The target is an NADH pyrophosphatase from the Terrabacteria group, possibly a single domain of it: MPMSPYVRDLRARVGHDLLLLPGVTAIIRNGDRFLLVRQRGSELWGLVGGGVEPGEEPQDAVAREIAEELGLDSVVVRRIVGAYGGADLVTEYPNGDRVSYVTIAYECELPPMAEISFADHELVEARWFSEADAALIPTRPWVDRILQDVVRSR

The starting design is a 76-residue minibinder: DERLLKMIIKLSNLVSLYIRVIASGKSPAEAKDIEQSVYSQMRRILRYAEREGDPEDLALAREVVSFYKEVMKELR

Predicted complex (target, then binder):
């Protein structure tokens, strides 16, 4: 994912030091199934998401990330599921940059007849899983907790 | 306990993936990501067994996590 101008400016000043950044996560749901994605170069399944930009409402950030990563511009953002952070959301990128995210997870729904495209080529695969099936496959650390919370909270 | 068994299966799948990635030698960053997921899963197994499991489930969870901790130490 391209670095925002805000993060790029921070990196110019702090190098690879740990940054604490706000983010959003899209829990894209259709019935009892959830859309998981894989990024280029990764075998782990995750959720669509990314950083919140300065001045941006989190709800708009999640819609923007879905549009950028899945090519969809009319997602329904339904509700906040929760906020997540901690050790499971500390990431080191291949270039050595370290980020600790606090992410707001939103339950989202695709419009009828939505067609997913990977126009920016950041993602290589998207697939629908039940929560039970997602619990068996290799995922990012936070995925199971977030999906469990969605199922429990209705 | 079926849920505990599914959590253990996921741990096994994560460790298997970790082994394949470190054997390739080509993606240190991905290996680190998978390692994070392995230890996260270990914590989830123990928390679940301590909260929801009977004594036999808790013993199994502790034994399985202890085993995979040793595997991860040797792979490092």

The binder meets the target with two helices. Helix 1 lies along target residues A134 to T139, where a helix gives way to a loop and L136 and P138 offer nonpolar surface. Helix 2 spans the target's S42 to L44 loop, its A87 to P94 stretch, and R140, P141 and D144, a region with several acidic side chains.

Nothing here was measured in a lab: all structures and binding outcomes are computational predictions. Each step makes substitutions in the parent sequence, meaning the best binder so far.

The first step, D33F with R44H, is predicted to be tolerated, with no real gain, so the parent stays. Binder D33 gives up its salt bridge to target R140, and the new ring rests against target T91, E92 and Y93. Position 44 trades a salt bridge with target D144 for a hydrogen bond to target D88, while binder K32 loses its pairing with target E92. Gains and losses may roughly cancel.

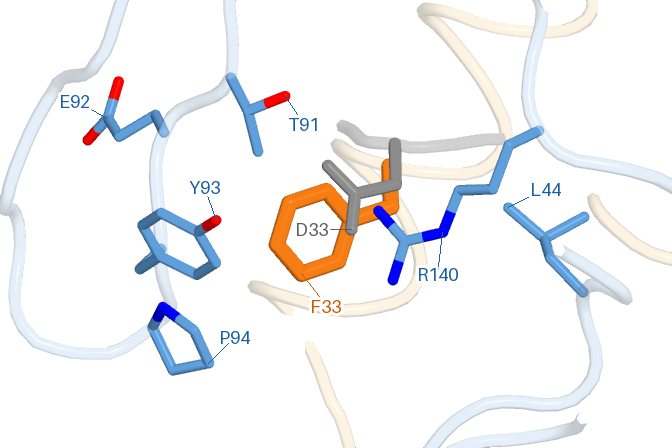
D33F near target T91, E92, Y93 and R140, with the old side chain gray, the new one orange and target residues blue. The close-ups each come from a single predicted structure, whose polar contacts are dashed; the discussion ignores those that don't recur across predictions.

With K10Y, I34V and R44N, predicted binding is far weaker, and the binder cannot be placed reliably. In the parent, K10 on helix 1 hydrogen bonds to the target backbone at A134 and I137, bonds to target T139, and forms a salt bridge with target D144. A rigid, neutral tyrosine is unlikely to reproduce that, and R44N removes the other charge paired with the same aspartate.

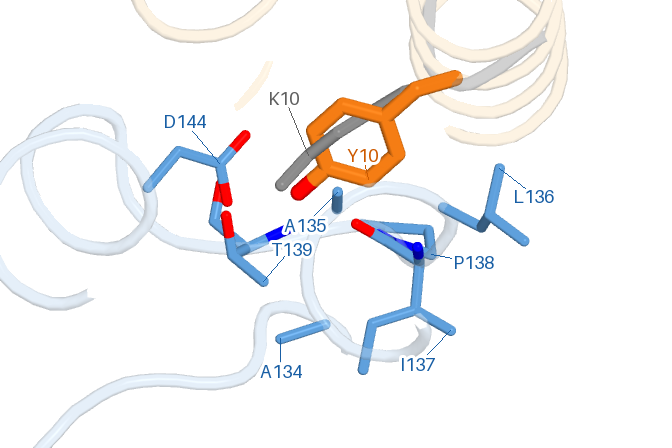
K10Y laid onto the parent's pose, beside target A134 to T139 and D144.

K10L, E30S and S37F together are predicted to be severely damaging, again leaving no trustworthy complex. Leucine keeps the greasy character of lysine's stem but has no amino group to donate hydrogen bonds. Phenylalanine replaces a small serine bonded to the backbone of target T139, and may crowd that loop.

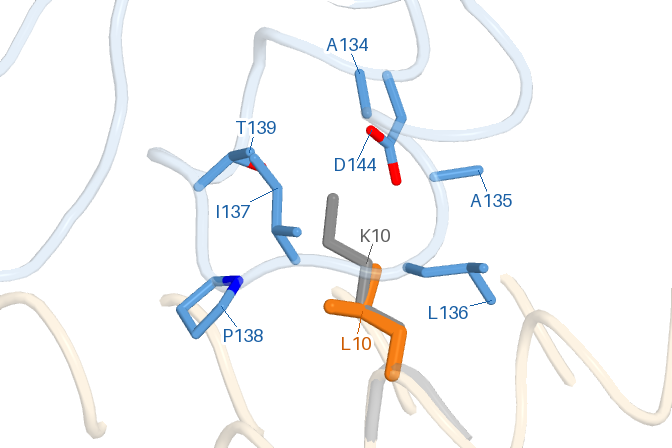
K10L superimposed on the parent's pose, with target A134, I137, T139 and D144.

A variant carrying E30H, D33N, S40H and R44Y underperforms in silico. These helix 2 residues all find partners: H30 keeps the backbone bond to target E43, N33 reaches the backbone of target E92, H40 adds target W142, and Y44 bonds to target Q148. However, the salt bridges to target R140 and D144 are gone, and the new neutral contacts may not make up for that combined loss.

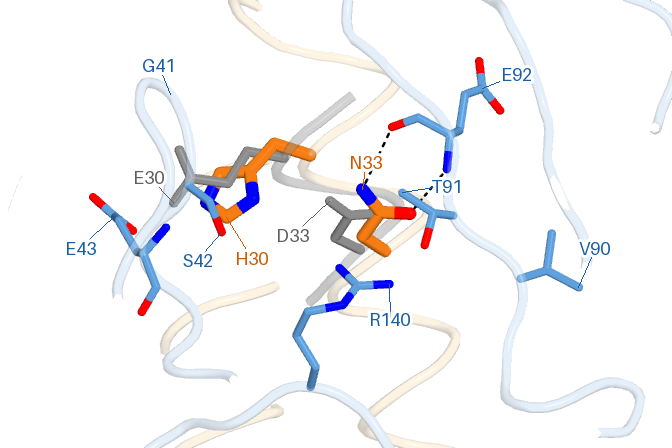
E30H and D33N among target S42, E43, E92 and R140.

Next come R3P, K10L, A29G and D33R, and predicted binding is much weaker. With no dependable structure, any explanation is inference. The binder loses its K10 network again, proline and glycine tend to destabilize helices, and R33 puts a positive charge where aspartate paired with target R140.

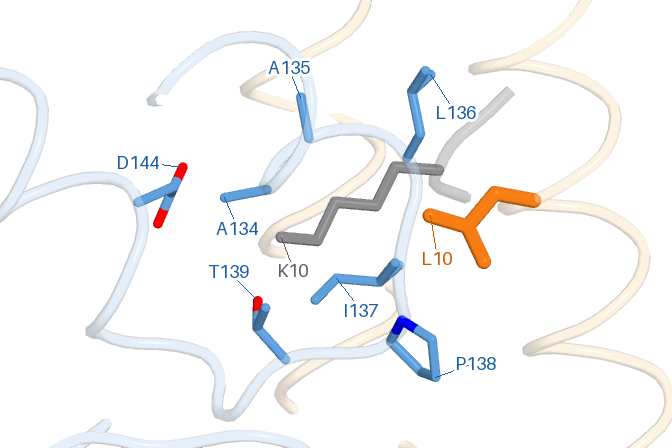
K10L with target A134 to T139 and D144.

The pair K6R and A29L outperforms the parent in silico. Binder R6 leans on target L136 just as lysine did. On helix 2, alanine touched only target P94, whereas the longer leucine also reaches target E92 and Y93. That broader packing against the strand is a plausible source of the gain, though the two substitutions are not separated here. Both are carried forward.

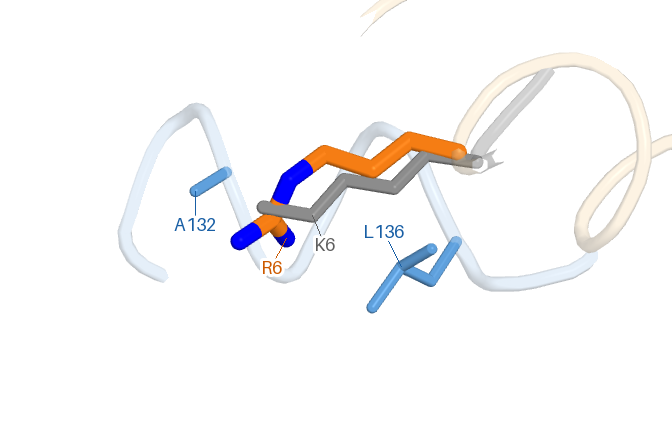
K6R beside target A132 and L136.

On this new parent, R3L, K10L and I34H are predicted to be highly damaging, and no clear binding mode emerges. Removing binder R3 could ease repulsion from target R152, but any such relief is outweighed. The K10 hydrogen bonds are again unavailable, and a polar histidine replaces the isoleucine that sat against target L44.

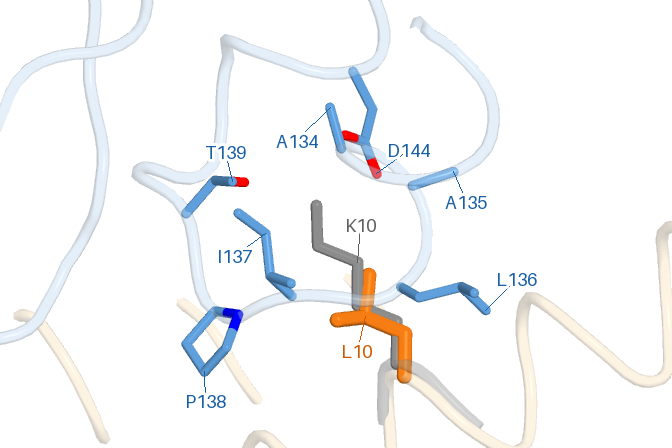
K10L overlaid on the parent's pose, near target L136, I137, T139 and D144.

L29V with E74A gives weaker predicted binding. The shorter valine retains target P94 but lets go of target E92 and Y93, much like the original alanine. Binder position 74, on helix 3, makes no lasting contact in either form. This supports the idea that reach matters at 29, although an indirect effect of E74A remains possible.

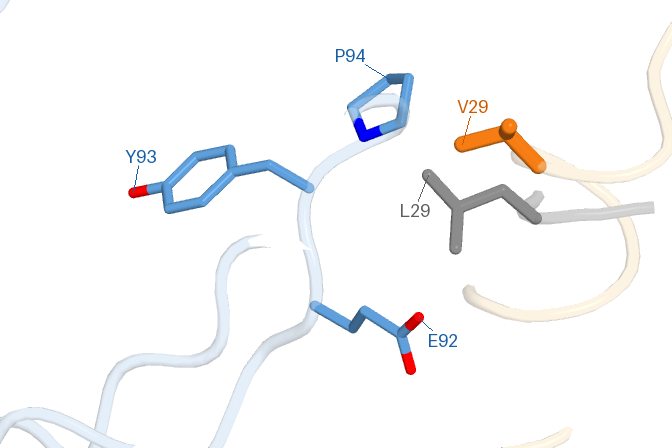
L29V against target E92, Y93 and P94.

The combination of R20E, E30R and S40N underperforms badly in silico. The contacts do not readily explain this: binder R30 gains a salt bridge to target E43, and N40 still bonds to target D88. Possible costs are the loss of E30's hold on target S42 and the E43 backbone, and a new negative charge at binder position 20, which previously grazed that glutamate.

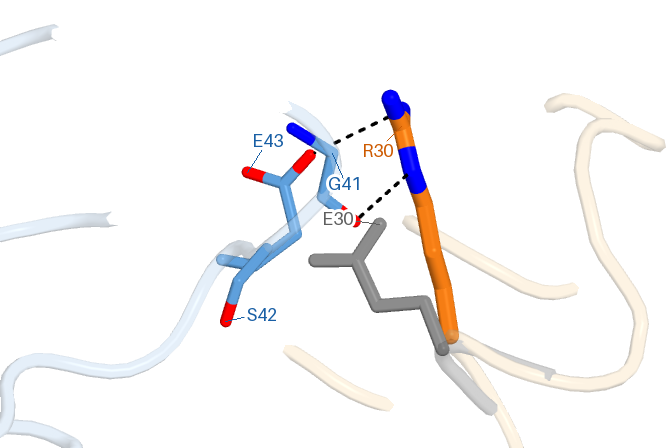
E30R beside target G41, S42 and E43.

Predicted binding is also far weaker with I9V, I34K and Q36I, for which the placement is uncertain. In the parent, I9 and I34 make hydrophobic contacts with target L136 and L44 respectively; one is now shortened and the other charged. Isoleucine at 36 also cannot supply glutamine's hydrogen bonds to the target backbone at A87 and V90.

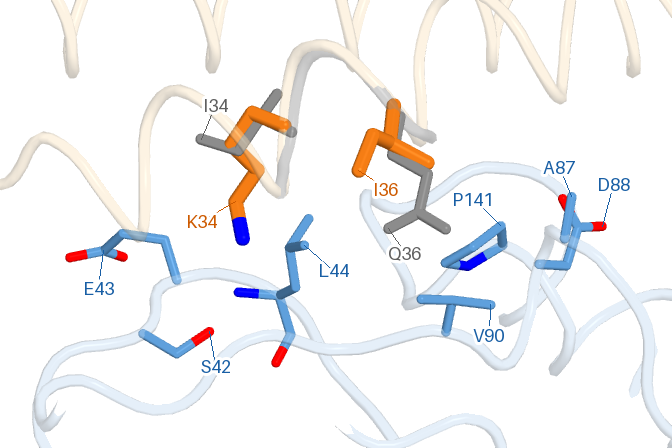
Q36I and I34K laid onto the parent's pose, with target L44, A87, V90 and P141.

K32R and S66A leave predicted binding about the same, and the parent is retained. Arginine preserves lysine's salt bridge to target E92, suggesting that either positive side chain serves. Binder position 66, on helix 3, has no persistent target partner before or after.

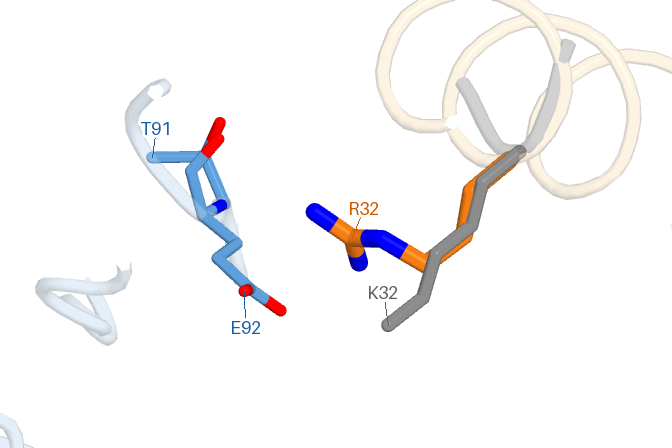
K32R next to target T91 and E92.

Q36Y with S40N is predicted to be tolerated, without displacing the parent. Tyrosine exchanges glutamine's backbone bonds at target A87 and V90 for bonds to the backbone and side chain of target D88. Binder N40 also bonds to that aspartate, and both new residues touch target P141, while binder R43 loses its salt bridge to target D88. This patch seems to accept more than one hydrogen bonding arrangement.

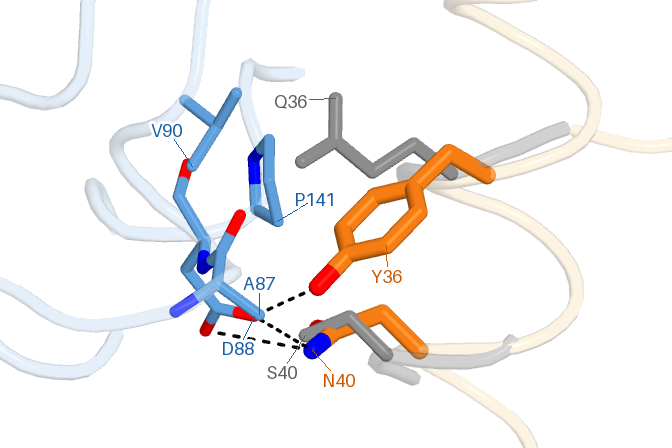
Q36Y and S40N around target A87, D88, V90 and P141.

A step combining R3K, L29V, Q36S and S37E underperforms by a wide margin in silico. Binder V29 again reaches only target P94, and S36 appears too short to hold any contact. E37 touches target P141 but forfeits serine's bond to the backbone of target T139. Binder S40 and R43 both release target D88, so helix 2 loosens along much of its length.

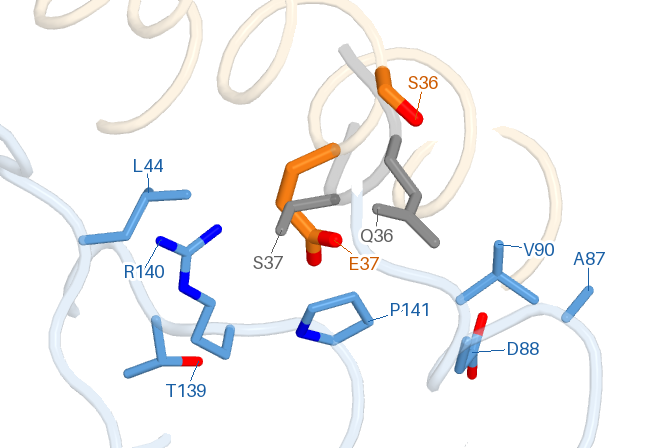
S37E and Q36S with target A87, D88, V90, T139 and P141.

Together, K32R, D33N, I34V and S66A are predicted to be advantageous, and all four enter the parent sequence. Binder R32 keeps the salt bridge to target E92, and V34 stays against target L44. N33 gives up the salt bridge to target R140, now only brushing it and target L44. Elsewhere, binder E30 gains a hydrogen bond to target S42 and L29 slips off target Y93. Since K32R and S66A made little difference as a pair, the gain probably involves D33N, I34V or both, though the contacts offer no clear reason.

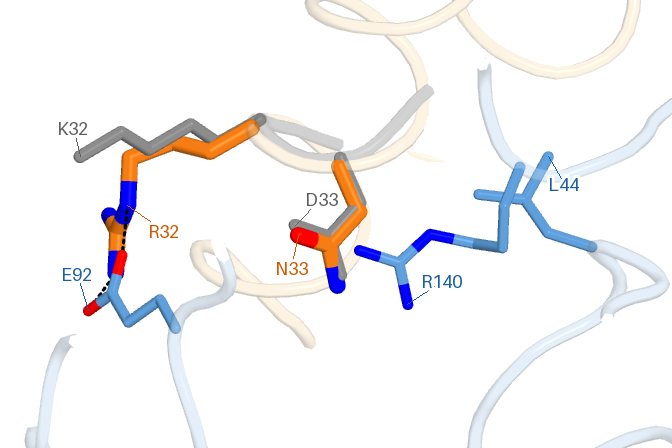
D33N and K32R near target L44, E92 and R140.

With S16N, I19K and Y39D, predicted binding is stronger, and this variant becomes the parent. None of these positions, on helices 1 and 2, holds a steady contact with the target before or after. Binder R3 regains a hydrogen bond to target Q148 that it had in the starting design. The effect may be indirect, perhaps through how the helices sit, but the contacts leave it unexplained.

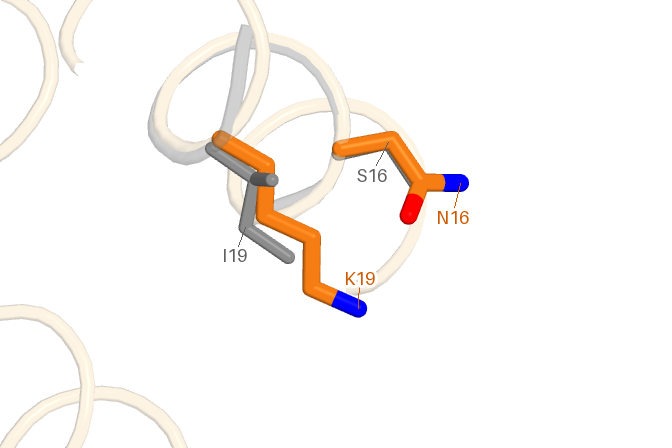
S16N and I19K, with no target residue close enough to draw.

K10E, E30K and R44F are predicted to be strongly damaging, and yield no credible complex. Glutamate at 10 would bring a negative charge to target D144 and to backbone oxygens that suit a donor. F44 removes the other salt bridge to that aspartate, while K30 reverses the charge of a residue bonded to target S42 and the E43 backbone.

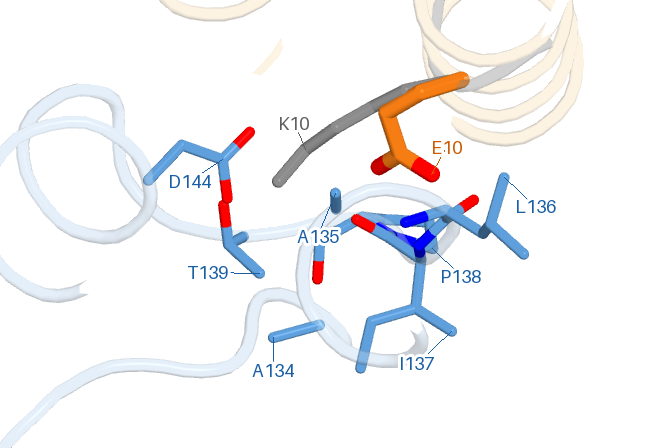
K10E placed on the parent's pose, among target A134, I137, T139 and D144.

R6E, L14Y and L29F make predicted binding much weaker. Both rings add contacts: Y14 hydrogen bonds to target T139, and F29 covers target E92, Y93 and P94. But binder positions 6, 9 and 10 all lose touch with target L136, and K10 no longer presses against target I137. Helix 1 may be shifted off its seat by the bulkier tyrosine, the charge reversal or both.

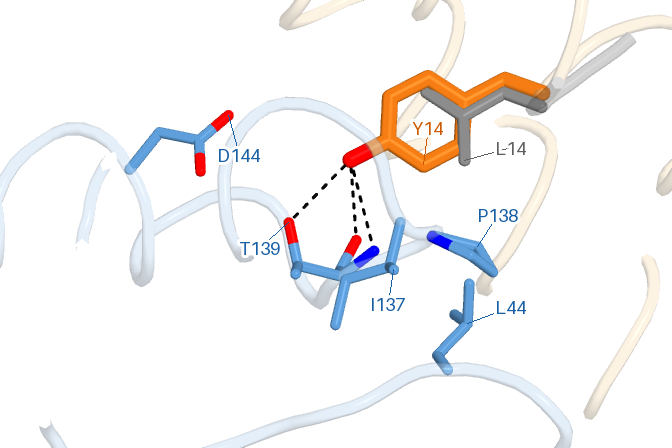
L14Y beside target I137, P138, T139 and D144.

The set R3N, K10Q, Q36K and R44T underperforms heavily in silico. Binder Q10 still hydrogen bonds to target T139, D144 and the I137 backbone, but lacks the salt bridge and the bond to target A134. N3 and T44 make no stable contacts, and K36 keeps only the backbone bond to target V90. Target D144 is left without a salt bridge from the binder, which hints that neutral hydrogen bonds are not enough there.

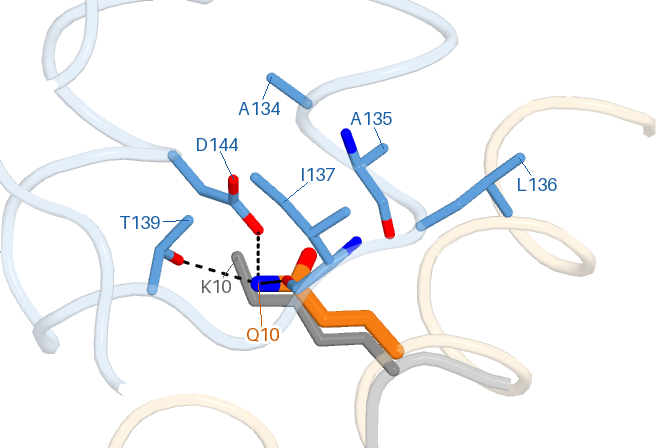
K10Q with target A135, I137, T139 and D144.

For N13S with S37Q, predicted binding is far weaker. Binder S13 preserves asparagine's contacts with the target's L136 backbone and P138. Q37 loses the backbone bond to target T139 and lies against target L44, R140 and P141, while its neighbor Q36 loses target A87, V90 and P141. As with phenylalanine and glutamate earlier, a larger residue at 37 may simply not fit without displacing the helix.

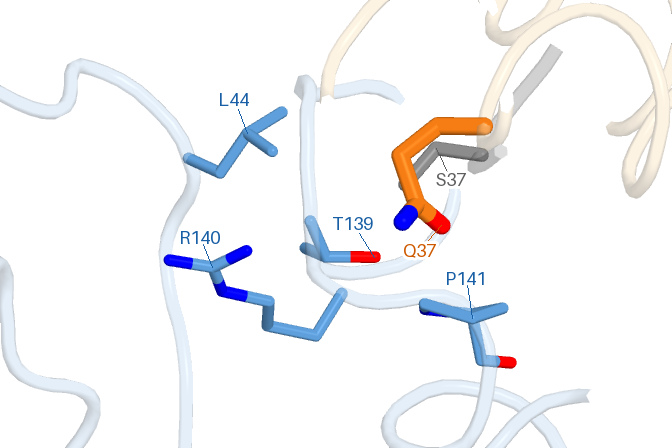
S37Q among target L44, T139, R140 and P141.

The best design overall carries K6R, S16N, I19K, A29L, K32R, D33N, I34V, Y39D and S66A. It far outperforms the starting design in silico, and its interface is predicted with confidence.

Its sequence is: DERLLRMIIKLSNLVNLYKRVIASGKSPLEARNVEQSVDSQMRRILRYAEREGDPEDLALAREVVAFYKEVMKELR

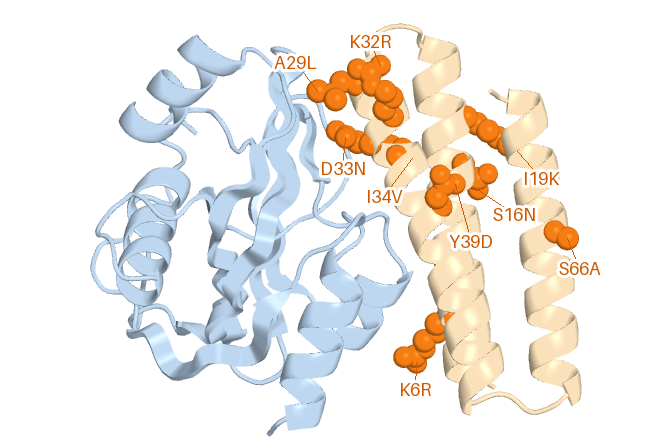
The final complex, with the target pale blue, the binder pale orange and side chains that differ from the start as orange spheres.

On helix 1, the predictions favor a lysine at position 10, whose amino group can serve the target's A134 and I137 backbone, T139 and D144 at once. Every variant lacking it does far worse in silico, although each also carries other substitutions. Around it, binder R6 and I9 cover target L136, N13 bonds to that residue's backbone, and L14 and L17 give target P138 nonpolar company.

On helix 2, they favor a small serine at 37 for the backbone of target T139, leucine's reach at 29 for target E92 and P94, and a compact hydrophobic residue at 34 for target L44. Glutamate at 30 suits the loop at target S42 and E43, and hydrogen bonding side chains at 36 and 40 suit the region around target D88. Positive residues at binder positions 20, 32 and 44 pair with target E43, E92 and D144 respectively, whereas the salt bridge from position 33 appears dispensable.

The predictions argue against removing the charge at 10, enlarging 37, shortening 29, making 30 positive or making 34 polar, with the caution that these changes were all tested alongside others. They also disfavor new contacts that come at the price of the packing around target L136 or the hydrogen bonds to the neighboring target backbone.